The target was a bacterial HK97 family phage prohead protease, or possibly one domain of it: MKMQIEIRRATAAPETEGVVLVGIAVPWNEYTEIHEHGVTFRERFLAGSMEIPESATLKLGHEPGGVPLARAGAGTIEFNPDDPRGLAFRASLPESRRDIVEALERGDLSGAVSVGFYDVEDEKRLMKTGRVAYTRDIRRAKLDHLAILDTAPAYAGAKGEIQK

The starting binder was a nanobody, numbered here sequentially along its chain: QVQLVESGGGLVQAGGSLRLSCTASGRTFSSYDMAWFRQAPGKERDRVSAISFAGKKTWYHDSVKGRFTISRDNAKNTVYLQMNSLKPEDTAVYYCAAILNFNNDSLGNVAYWGQGTQVTVSS

Computed backbone of the complex, before any changes:
């Protein structure tokens, strides 16, 4: 499903308030193909699998370092792991990062997002034939960050949009 | 895109209780922070309570703190305002609102308004 992106600013505080980005960080229960270290496998996050530490951040790209765009413990991003679609999120972007908003509006950024996660408990099942080596069901993981991407996401349903 | 419909208003005696409901139609109810506003005759419309999209944060105006409770059920696309210990001063039209920034209580921060439901508290 293609998401439509629209921008509206609140009239009362346009210069001092960030634009709100909303979306699904990762869809539940849907397999996607992952290609790592020469191996192809199918991975999904089971509903309820993602734990959100206060340290979880929103960032541009996956690279370590830099100033995060938002952090769960600061209340500038909130996640809803109980959304049946997937791990829902809502973030207030810094006013100083209007470049991200403009890039989303122009389509220079697609709205694709990706999760970085750790402390994984999973179940892997070997595939007997074909190019897919195994399936991976993630039963529990901790969110390290949500990354806004300039490339295609690993999960097709992992997207954010500016809230109107 | 989002339509909000309030219900549960009416006439009640002072000290009584009412529960307002606001049901959303449209595809993105669960992505909004939500609020209740009220407007008494001759007064400005003011924010009464707010709840974040996941329900993690709530806010109450000092005039209703301890008496009113906001909650939401995202599976039903519904936000509620439980109003206890009602006073004549609570008489107003109550409006459900989808809001952008949780900490901004201004009218310009509202993305969508409901049509309102009358609450009348008699002595």
């Amino acid at each position: 499903m293609k998401m439509q992106i629209e921008i509206r600013r609140a009239t009362a505080a346009p210069e001092t308030e960030g634009v709100v980005l909303v979306g699904i960080a990762v869809p539940w229960n849907e397999y996607t193909e992952i290609h790592e270290h020469g191996v192809t496998f199918r991975e999904r996050f089971l509903a309820g699998s993602m734990e959100i530490p206060e340290s979880a951040t929103l960032k541009l790209g996956h690279e370590p370092g830099g100033v995060p765009l938002a952090r769960a413990g600061a209340g500038t991003i909130e996640f809803n792991p109980d959304d049946p679609r997937g791990l829902a999120f809502r973030a207030s972007l810094p006013e100083s990062r209007r470049d991200i908003v403009e890039a989303l509006e122009r389509g220079d950024l697609s709205g694709a997002v990706s999760v970085g996660f750790y402390d994984v408990e999973d179940e892997k099942r070997l595939m007997k034939t074909g190019r897919v080596a195994y399936t991976r069901d993630i039963r529990r993981a901790k969110l390290d960050h949500l990354a806004i991407l300039d490339t295609a996401p690993a999960y097709a349903g992992a997207k954010g949009e500016i809230q109107k | 895109q989002v339509q909000l419909v309030e219900s549960g208003g009416g006439l009640v005696q002072a000290g009584g209780s009412l529960r307002l409901s606001c049901t959303a139609s449209g595809r993105t109810f669960s992505s909004y922070d939500m609020a209740w506003f009220r407007q008494a005759p001759g007064k400005e419309r003011d924010r009464v309570s707010a709840i974040s999209f996941a329900g993690k944060k709530t806010w109450y105006h000092d005039s209703v703190k301890g008496r009113f409770t906001i909650s939401r059920d995202n599976a039903k696309n519904t936000v509620y305002l439980q109003m206890n210990s009602l006073k004549p001063e609570d008489t107003a039209v109550y409006y459900c609102a989808a809001i952008l920034n949780f900490n901004n209580d201004s009218l310009g921060n509202v993305a969508y308004w409901g049509q309102g439901t009358q609450v009348t508290v008699s002595s």

The site lay on target strands bearing Val22, Glu78 to Asn80 and Ala88 to Arg90, and on neighboring loops. The binder's CDR1 met target Val22, Arg90 and Gln163, its CDR2 lay across the strands, and its CDR3 reached target Glu17, Arg90, Gln163 and Lys164. All structures and binding changes came from computation on predicted interfaces, not from measurement. Each candidate was made from the baseline, the best design up to that point, and compared with it. Edited residues are always the binder's.

The first candidate had glutamine in place of Ala54, which lay against target Glu78 and Asn80, and aspartate in place of Asn109, which grazed target Glu17. Predicted affinity decreased sharply, and no reliable pose emerged. Crowding at position 54 or repulsion from target Glu17 may have been responsible.

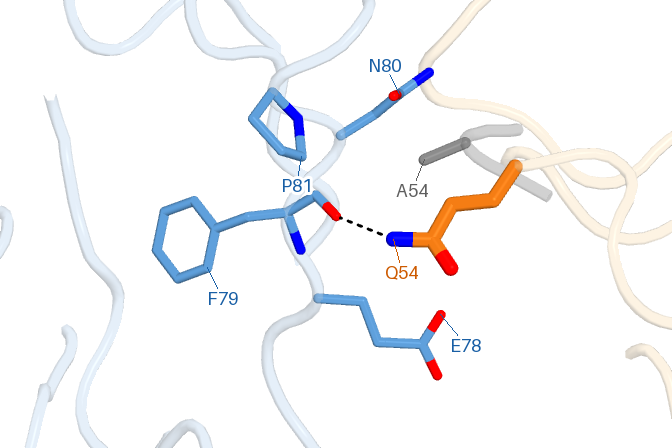
Glutamine (orange) in place of Ala54 (gray), beside target Glu78 and Asn80 (blue). These views use one predicted model apiece and draw its polar contacts as dashes; the description keeps to bonds found in a majority of the models.

Next came valine in place of Phe53, asparagine in place of Leu100 and glutamate in place of Asn101. The phenyl ring had covered target residues 78 to 80 and 88 to 90, the leucine had touched target Arg90, Gln163 and Lys164, and Asn101 had hydrogen-bonded to target Glu17. This was a far poorer predicted binder, with no dependable placement. It plausibly lost nonpolar surface while setting one acid against another.

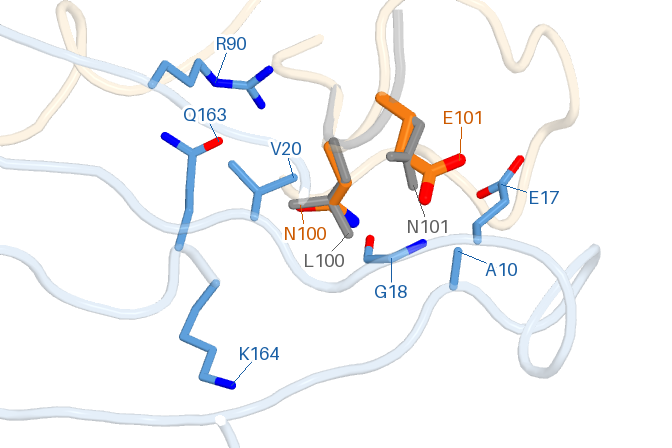
Asparagine in place of Leu100 and glutamate in place of Asn101, near target Glu17, Arg90 and Gln163.

The third candidate carried tryptophan in place of Ser30, serine in place of Ala54 and lysine in place of Gly108. Ser30 had only brushed target Asp83 and Arg85, and Gly108 target Ala12, while Ala54 rested on target Glu78 and Asn80. The calculation favored it, and all three edits entered the baseline. Trp30 spread over target Val22, Gly23, Arg85 and Ala88, and Ser54 hydrogen-bonded to target Glu78, whereas Lys108 stayed peripheral. Elsewhere, binder Lys56 gained a salt bridge to target Asp82, and binder Leu100 left target Gln163. The broad indole and the new hydroxyl probably helped, though neither was tested alone.

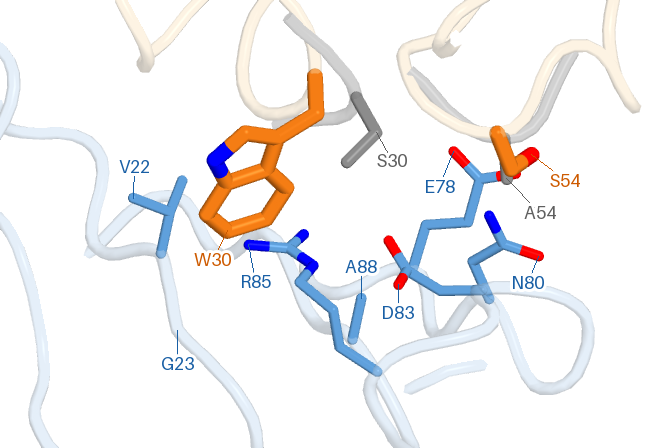
Tryptophan in place of Ser30 and serine in place of Ala54, with target Val22, Glu78, Asn80 and Arg85.

Phenylalanine in place of Lys56, the partner of target Asp82, was paired with proline in place of Lys57, which scarcely reached target Glu78. The pair was predicted to impair binding severely, and the pose was uncertain. Removing the charge may have mattered, and proline may have distorted the CDR2 backbone.

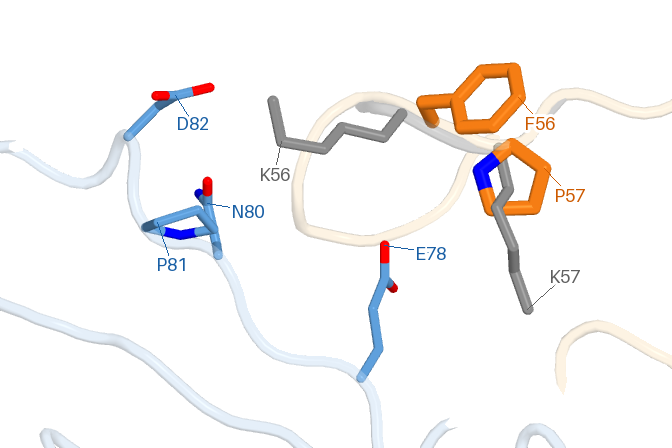
Phenylalanine in place of Lys56 and proline in place of Lys57, near target Glu78, Pro81 and Asp82.

The fifth candidate put asparagine in place of Asp33, which formed a salt bridge with target Arg90 despite lying near target Glu78. It also had isoleucine in place of Leu100, which touched target Ala10 and bonded through its backbone to target Arg90. It was far inferior by the score and could not be placed with confidence. Losing the salt bridge may have cost more than relief from the nearby acid returned.

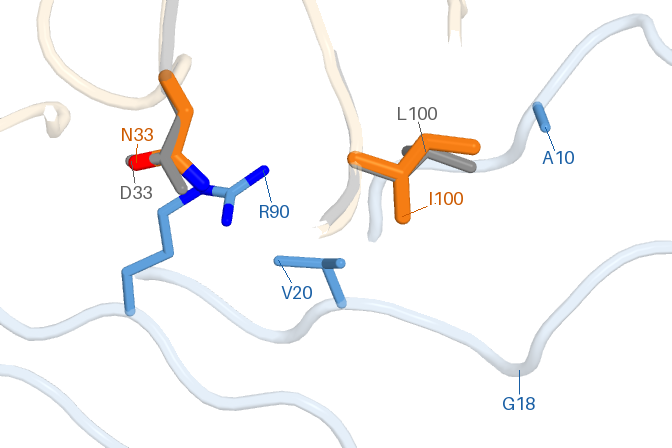
Asparagine in place of Asp33 and isoleucine in place of Leu100, with target Ala10, Val20 and Arg90.

Asparagine in place of Asp33, the counterion to target Arg90, was tried again with serine in place of Trp30 and alanine in place of Ser54. These reversions removed the indole over target Val22 and the hydroxyl bonded to target Glu78. Predicted affinity decreased steeply, leaving no credible pose. Only Asn33 and Lys108 distinguished this sequence from the start, and since the baseline accommodated the lysine, suspicion fell on Asn33.

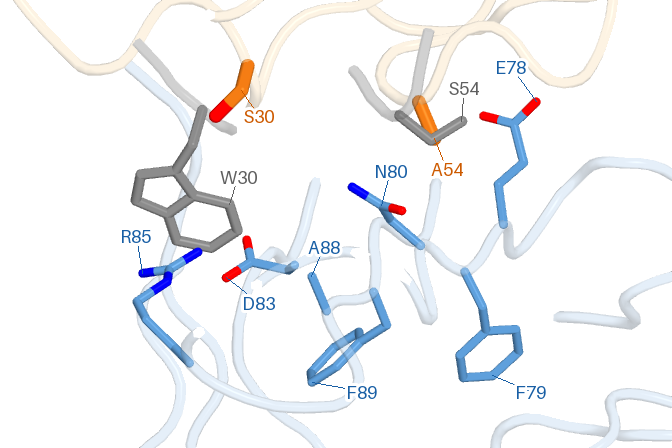
Serine in place of Trp30 and alanine in place of Ser54, near target Glu78, Arg85 and Ala88.

The seventh candidate had leucine in place of Phe53, the ring across the target strands, and arginine in place of Ile99, whose backbone bonded to target Arg90. The calculation strongly disfavored it and settled on no pose. Leucine lacks a flat aromatic face, and the added arginine might have repelled target Arg90.

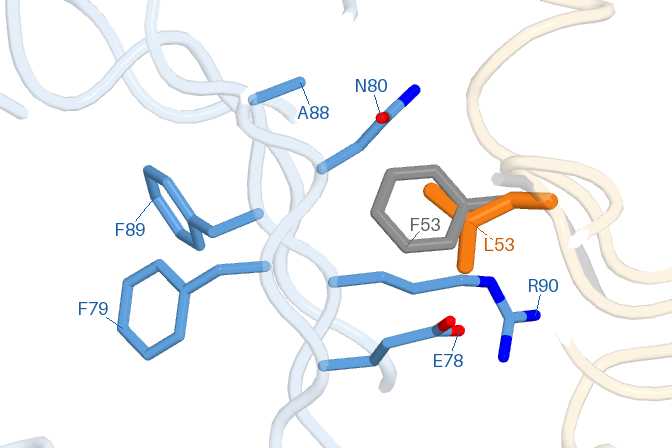
Leucine in place of Phe53, over target Glu78 to Asn80 and Ala88 to Arg90.

Threonine in place of Ser31 came with glycine in place of Ser54 and asparagine in place of Leu100. On the target, Ser31 had contacted Arg8, Val22 and Arg90; Ser54, Glu78 and Asn80; and Leu100, Ala10 and Arg90. The result was a much poorer predicted binder. Thr31 hydrogen-bonded to target Gln163, and backbone bonds reached target Glu78 and Arg90, but packing against target Val22 and Ala10 vanished, as did the salt bridge to target Asp82. The hydrogen bonds apparently could not offset those losses.

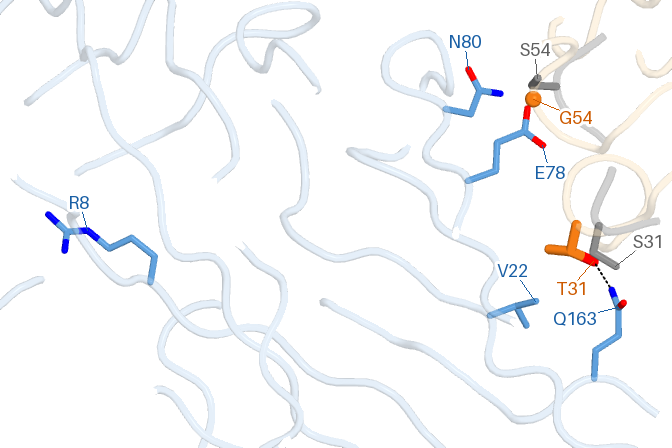
Threonine in place of Ser31 and glycine in place of Ser54, with target Val22, Glu78 and Gln163.

The ninth candidate combined isoleucine in place of Leu100, next to target Ala10 and Arg90, with glutamine in place of Asn109, which had no consistent partner. Predicted affinity was essentially unchanged, and the baseline stood. Ile100 reproduced the leucine's contacts, and Gln109 merely skimmed target Glu17. This tolerance of isoleucine further implicated Asn33 in the fifth candidate's result.

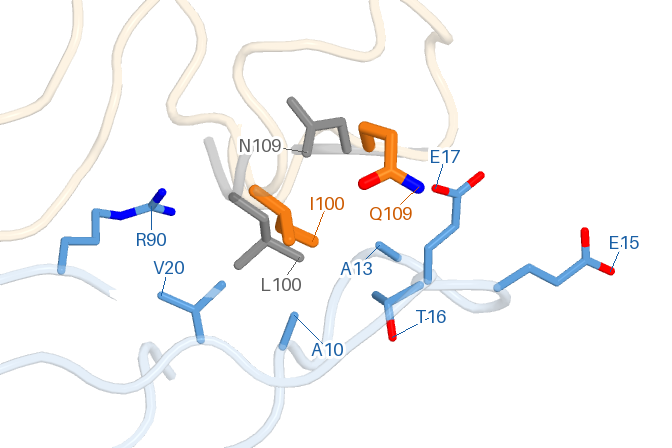
Isoleucine in place of Leu100 and glutamine in place of Asn109, near target Ala10, Glu17 and Arg90.

Threonine in place of Tyr32, which leaned on target Arg8, accompanied glycine in place of Phe53 and phenylalanine in place of Ser54, both neighbors of target Glu78 and Asn80. These edits were predicted to impair binding greatly, and no trustworthy complex resulted. A ring moved one position along may have been unable to cover the same strands.

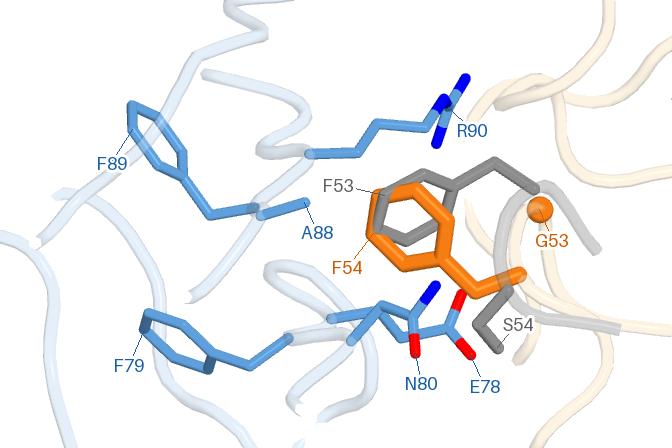
Glycine in place of Phe53 and phenylalanine in place of Ser54, with target Glu78, Asn80 and Phe89.

The eleventh candidate had methionine in place of Ser31, phenylalanine in place of Ser52 and threonine in place of Asn101. Ser31 had sat against target Val22 and Ser52 had hydrogen-bonded to target Glu78, while Asn101 no longer had a steady partner. By the score it was markedly inferior, and its pose was unresolved. Larger side chains probably fitted badly where the serines approached the target closely.

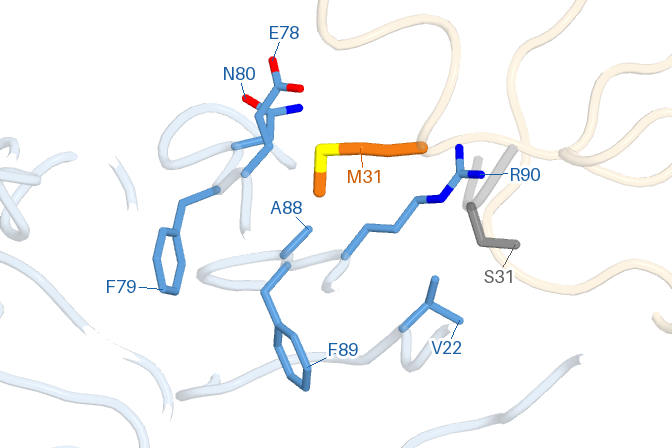
Methionine in place of Ser31, near target Val22 and Arg90.

The same serines, neighbors of target Val22 and Glu78, were edited again with tyrosine in place of Ser31 and arginine in place of Ser52, alongside isoleucine in place of the unengaged Asn104. A large decrease in predicted affinity followed, without a convincing pose. Arginine could in principle pair with target Glu78, but bulk at either serine position may have prevented close approach.

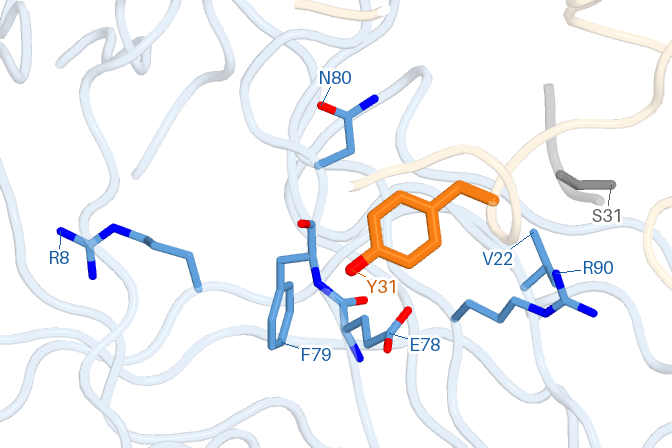
Tyrosine in place of Ser31, with target Arg8, Val22 and Arg90.

The thirteenth candidate brought aspartate in place of Ser52, lysine in place of Phe53 and histidine in place of Lys56. Their respective target partners had been Glu78, the strand surface including Arg90, and Asp82. It was heavily disfavored by the calculation, which found no secure placement. Like charges may have met twice, at target Glu78 and Arg90.

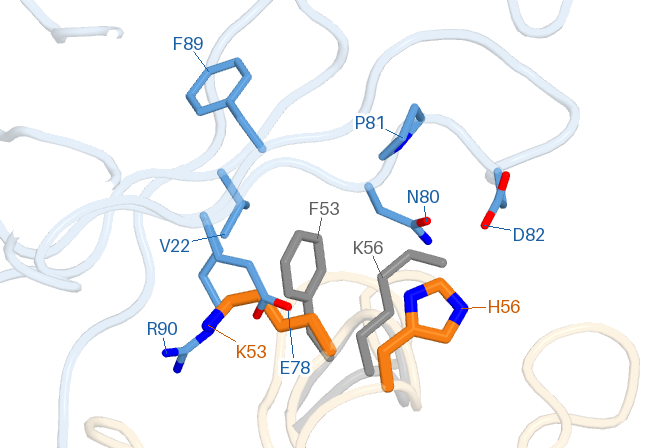
Lysine in place of Phe53 and histidine in place of Lys56, near target Glu78, Asp82 and Arg90.

Methionine in place of the strand-covering Phe53 was joined by aspartate in place of Ser54, a hydrogen-bond partner of target Glu78. Binding was predicted to be badly impaired, and the new contacts could not be assigned. A flexible chain may have substituted poorly for the ring, and the carboxylate may have repelled target Glu78.

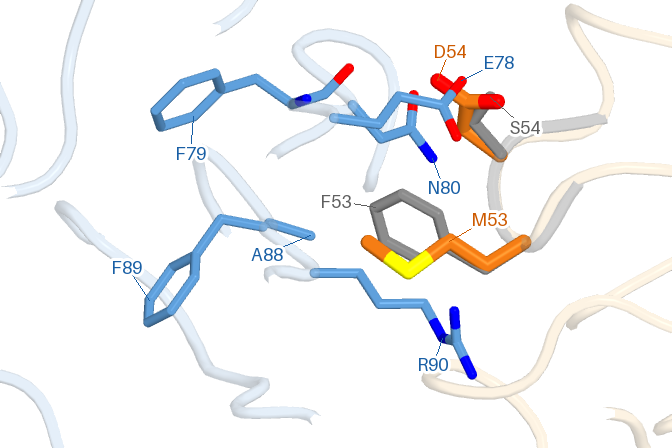
Methionine in place of Phe53 and aspartate in place of Ser54, with target Glu78, Asn80 and Arg90.

The fifteenth candidate had serine in place of Trp30, arginine in place of Lys57 and asparagine in place of Leu100. On the target, Trp30 had covered the Val22 patch, Lys57 had grazed Glu78, and Leu100 had met Ala10 and Arg90. It was a poorer predicted binder. In a shifted pose, Arg57 bonded to the backbone of target Gly75 and Asn100 reached target Val20, Arg90 and Ser92, but Ser30 held nothing consistently. The new contacts seemingly did not compensate for the missing nonpolar side chains.

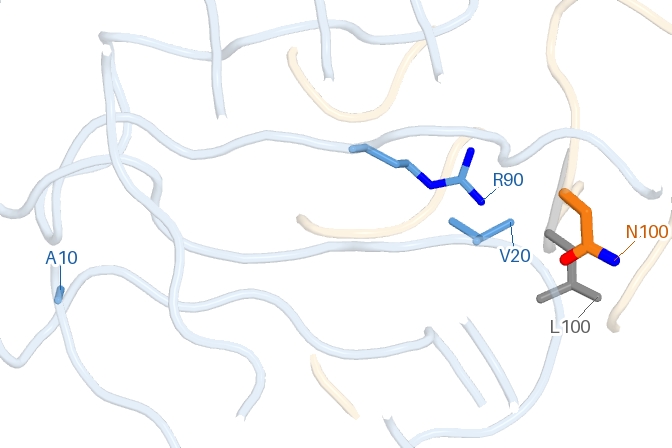
Asparagine in place of Leu100, beside target Ala10, Val20 and Arg90.

Serine in place of Lys56, the counterion to target Asp82, came with lysine in place of Asn104 and tyrosine in place of Asn109, two residues without stable contacts. Predicted affinity decreased. Ser56 hydrogen-bonded to target Glu78, Lys104 brushed target Glu15, and Tyr109 rested on target Glu17. These gains were perhaps worth less than the lost salt bridge.

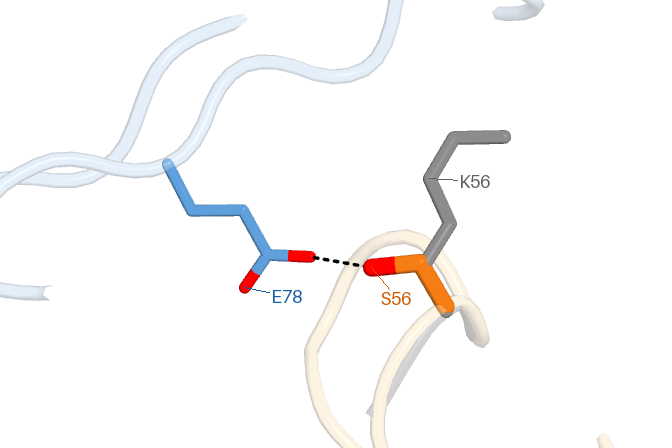
Serine in place of Lys56, beside target Glu78.

The seventeenth candidate put tyrosine in place of both Lys56, paired with target Asp82, and Ala111, whose backbone bonded to target Thr11. It was superior by the score and became the baseline. Tyr56 lay against target Pro81 and hydrogen-bonded to target Asp82. Tyr111 packed against target Ala10, Gln163 and Lys164, adding a hydrogen bond to the glutamine. Each tyrosine supplied both a packing surface and a polar bond, which likely explained the gain, although their shares could not be separated.

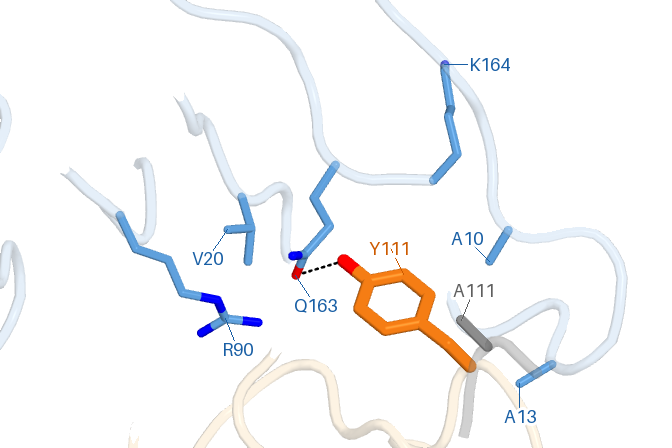
Tyrosine in place of Ala111, with target Ala10, Gln163 and Lys164.

Glycine in place of Asp33, the salt-bridge partner of target Arg90, was combined with leucine in place of Ser54, which bonded to target Glu78. The candidate was a far poorer predicted binder and lacked a reliable pose. Both polar side chains were gone, and leucine may also have been too large for its position.

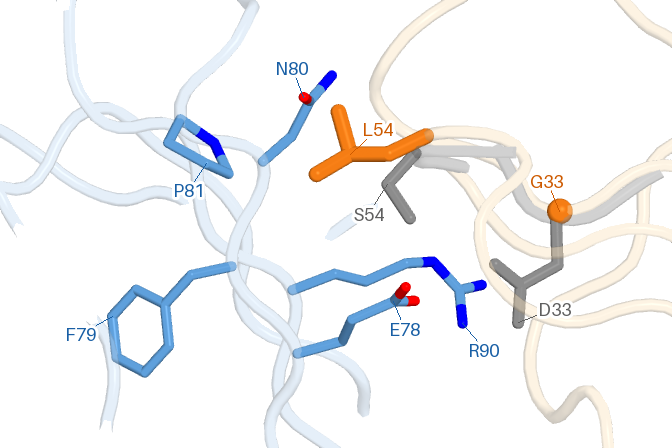
Glycine in place of Asp33 and leucine in place of Ser54, near target Glu78, Asn80 and Arg90.

The best design was the seventeenth candidate, a far better predicted binder than the start, with a confidently modelled interface. It carried Trp30, Ser54, Tyr56, Lys108 and Tyr111: QVQLVESGGGLVQAGGSLRLSCTASGRTFWSYDMAWFRQAPGKERDRVSAISFSGYKTWYHDSVKGRFTISRDNAKNTVYLQMNSLKPEDTAVYYCAAILNFNNDSLKNVYYWGQGTQVTVSS

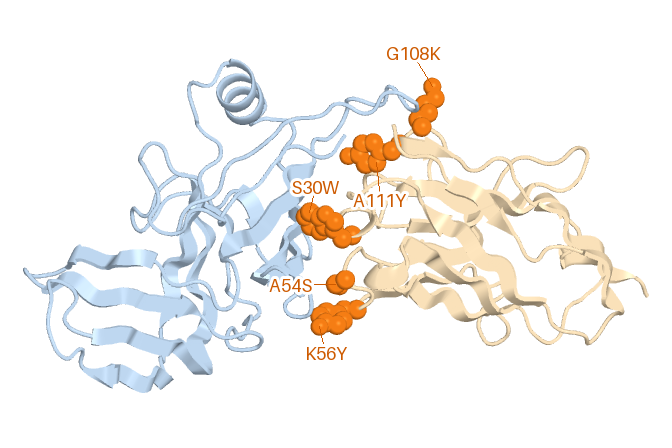
The final complex, with the target pale blue, the binder pale orange and side chains differing from the start as orange spheres.

The predictions favored a binder that laid Phe53 across the target strands and served the opposite charges there. Binder Ser52 and Ser54 hydrogen-bonded to target Glu78, while binder Asp33 and the backbone at positions 31, 99 and 100 held target Arg90. Around this center, the favored designs kept a small Ser31 and an aliphatic residue at 100, either leucine or isoleucine. They gained aromatic surface at the edges: Trp30 over target Val22 and Arg85, Tyr56 at target Pro81 and Asp82, and Tyr111 at target Ala10, Gln163 and Lys164.

The calculation disfavored candidates that replaced binder Phe53, removed the charge at 33, enlarged positions 31, 52 or 54 beyond serine, set an acid beside target Glu78, or put asparagine at 100. Because every candidate combined edits, these preferences remain inferences. Together they favor preserving the closely fitted center and adding aromatic contacts around it.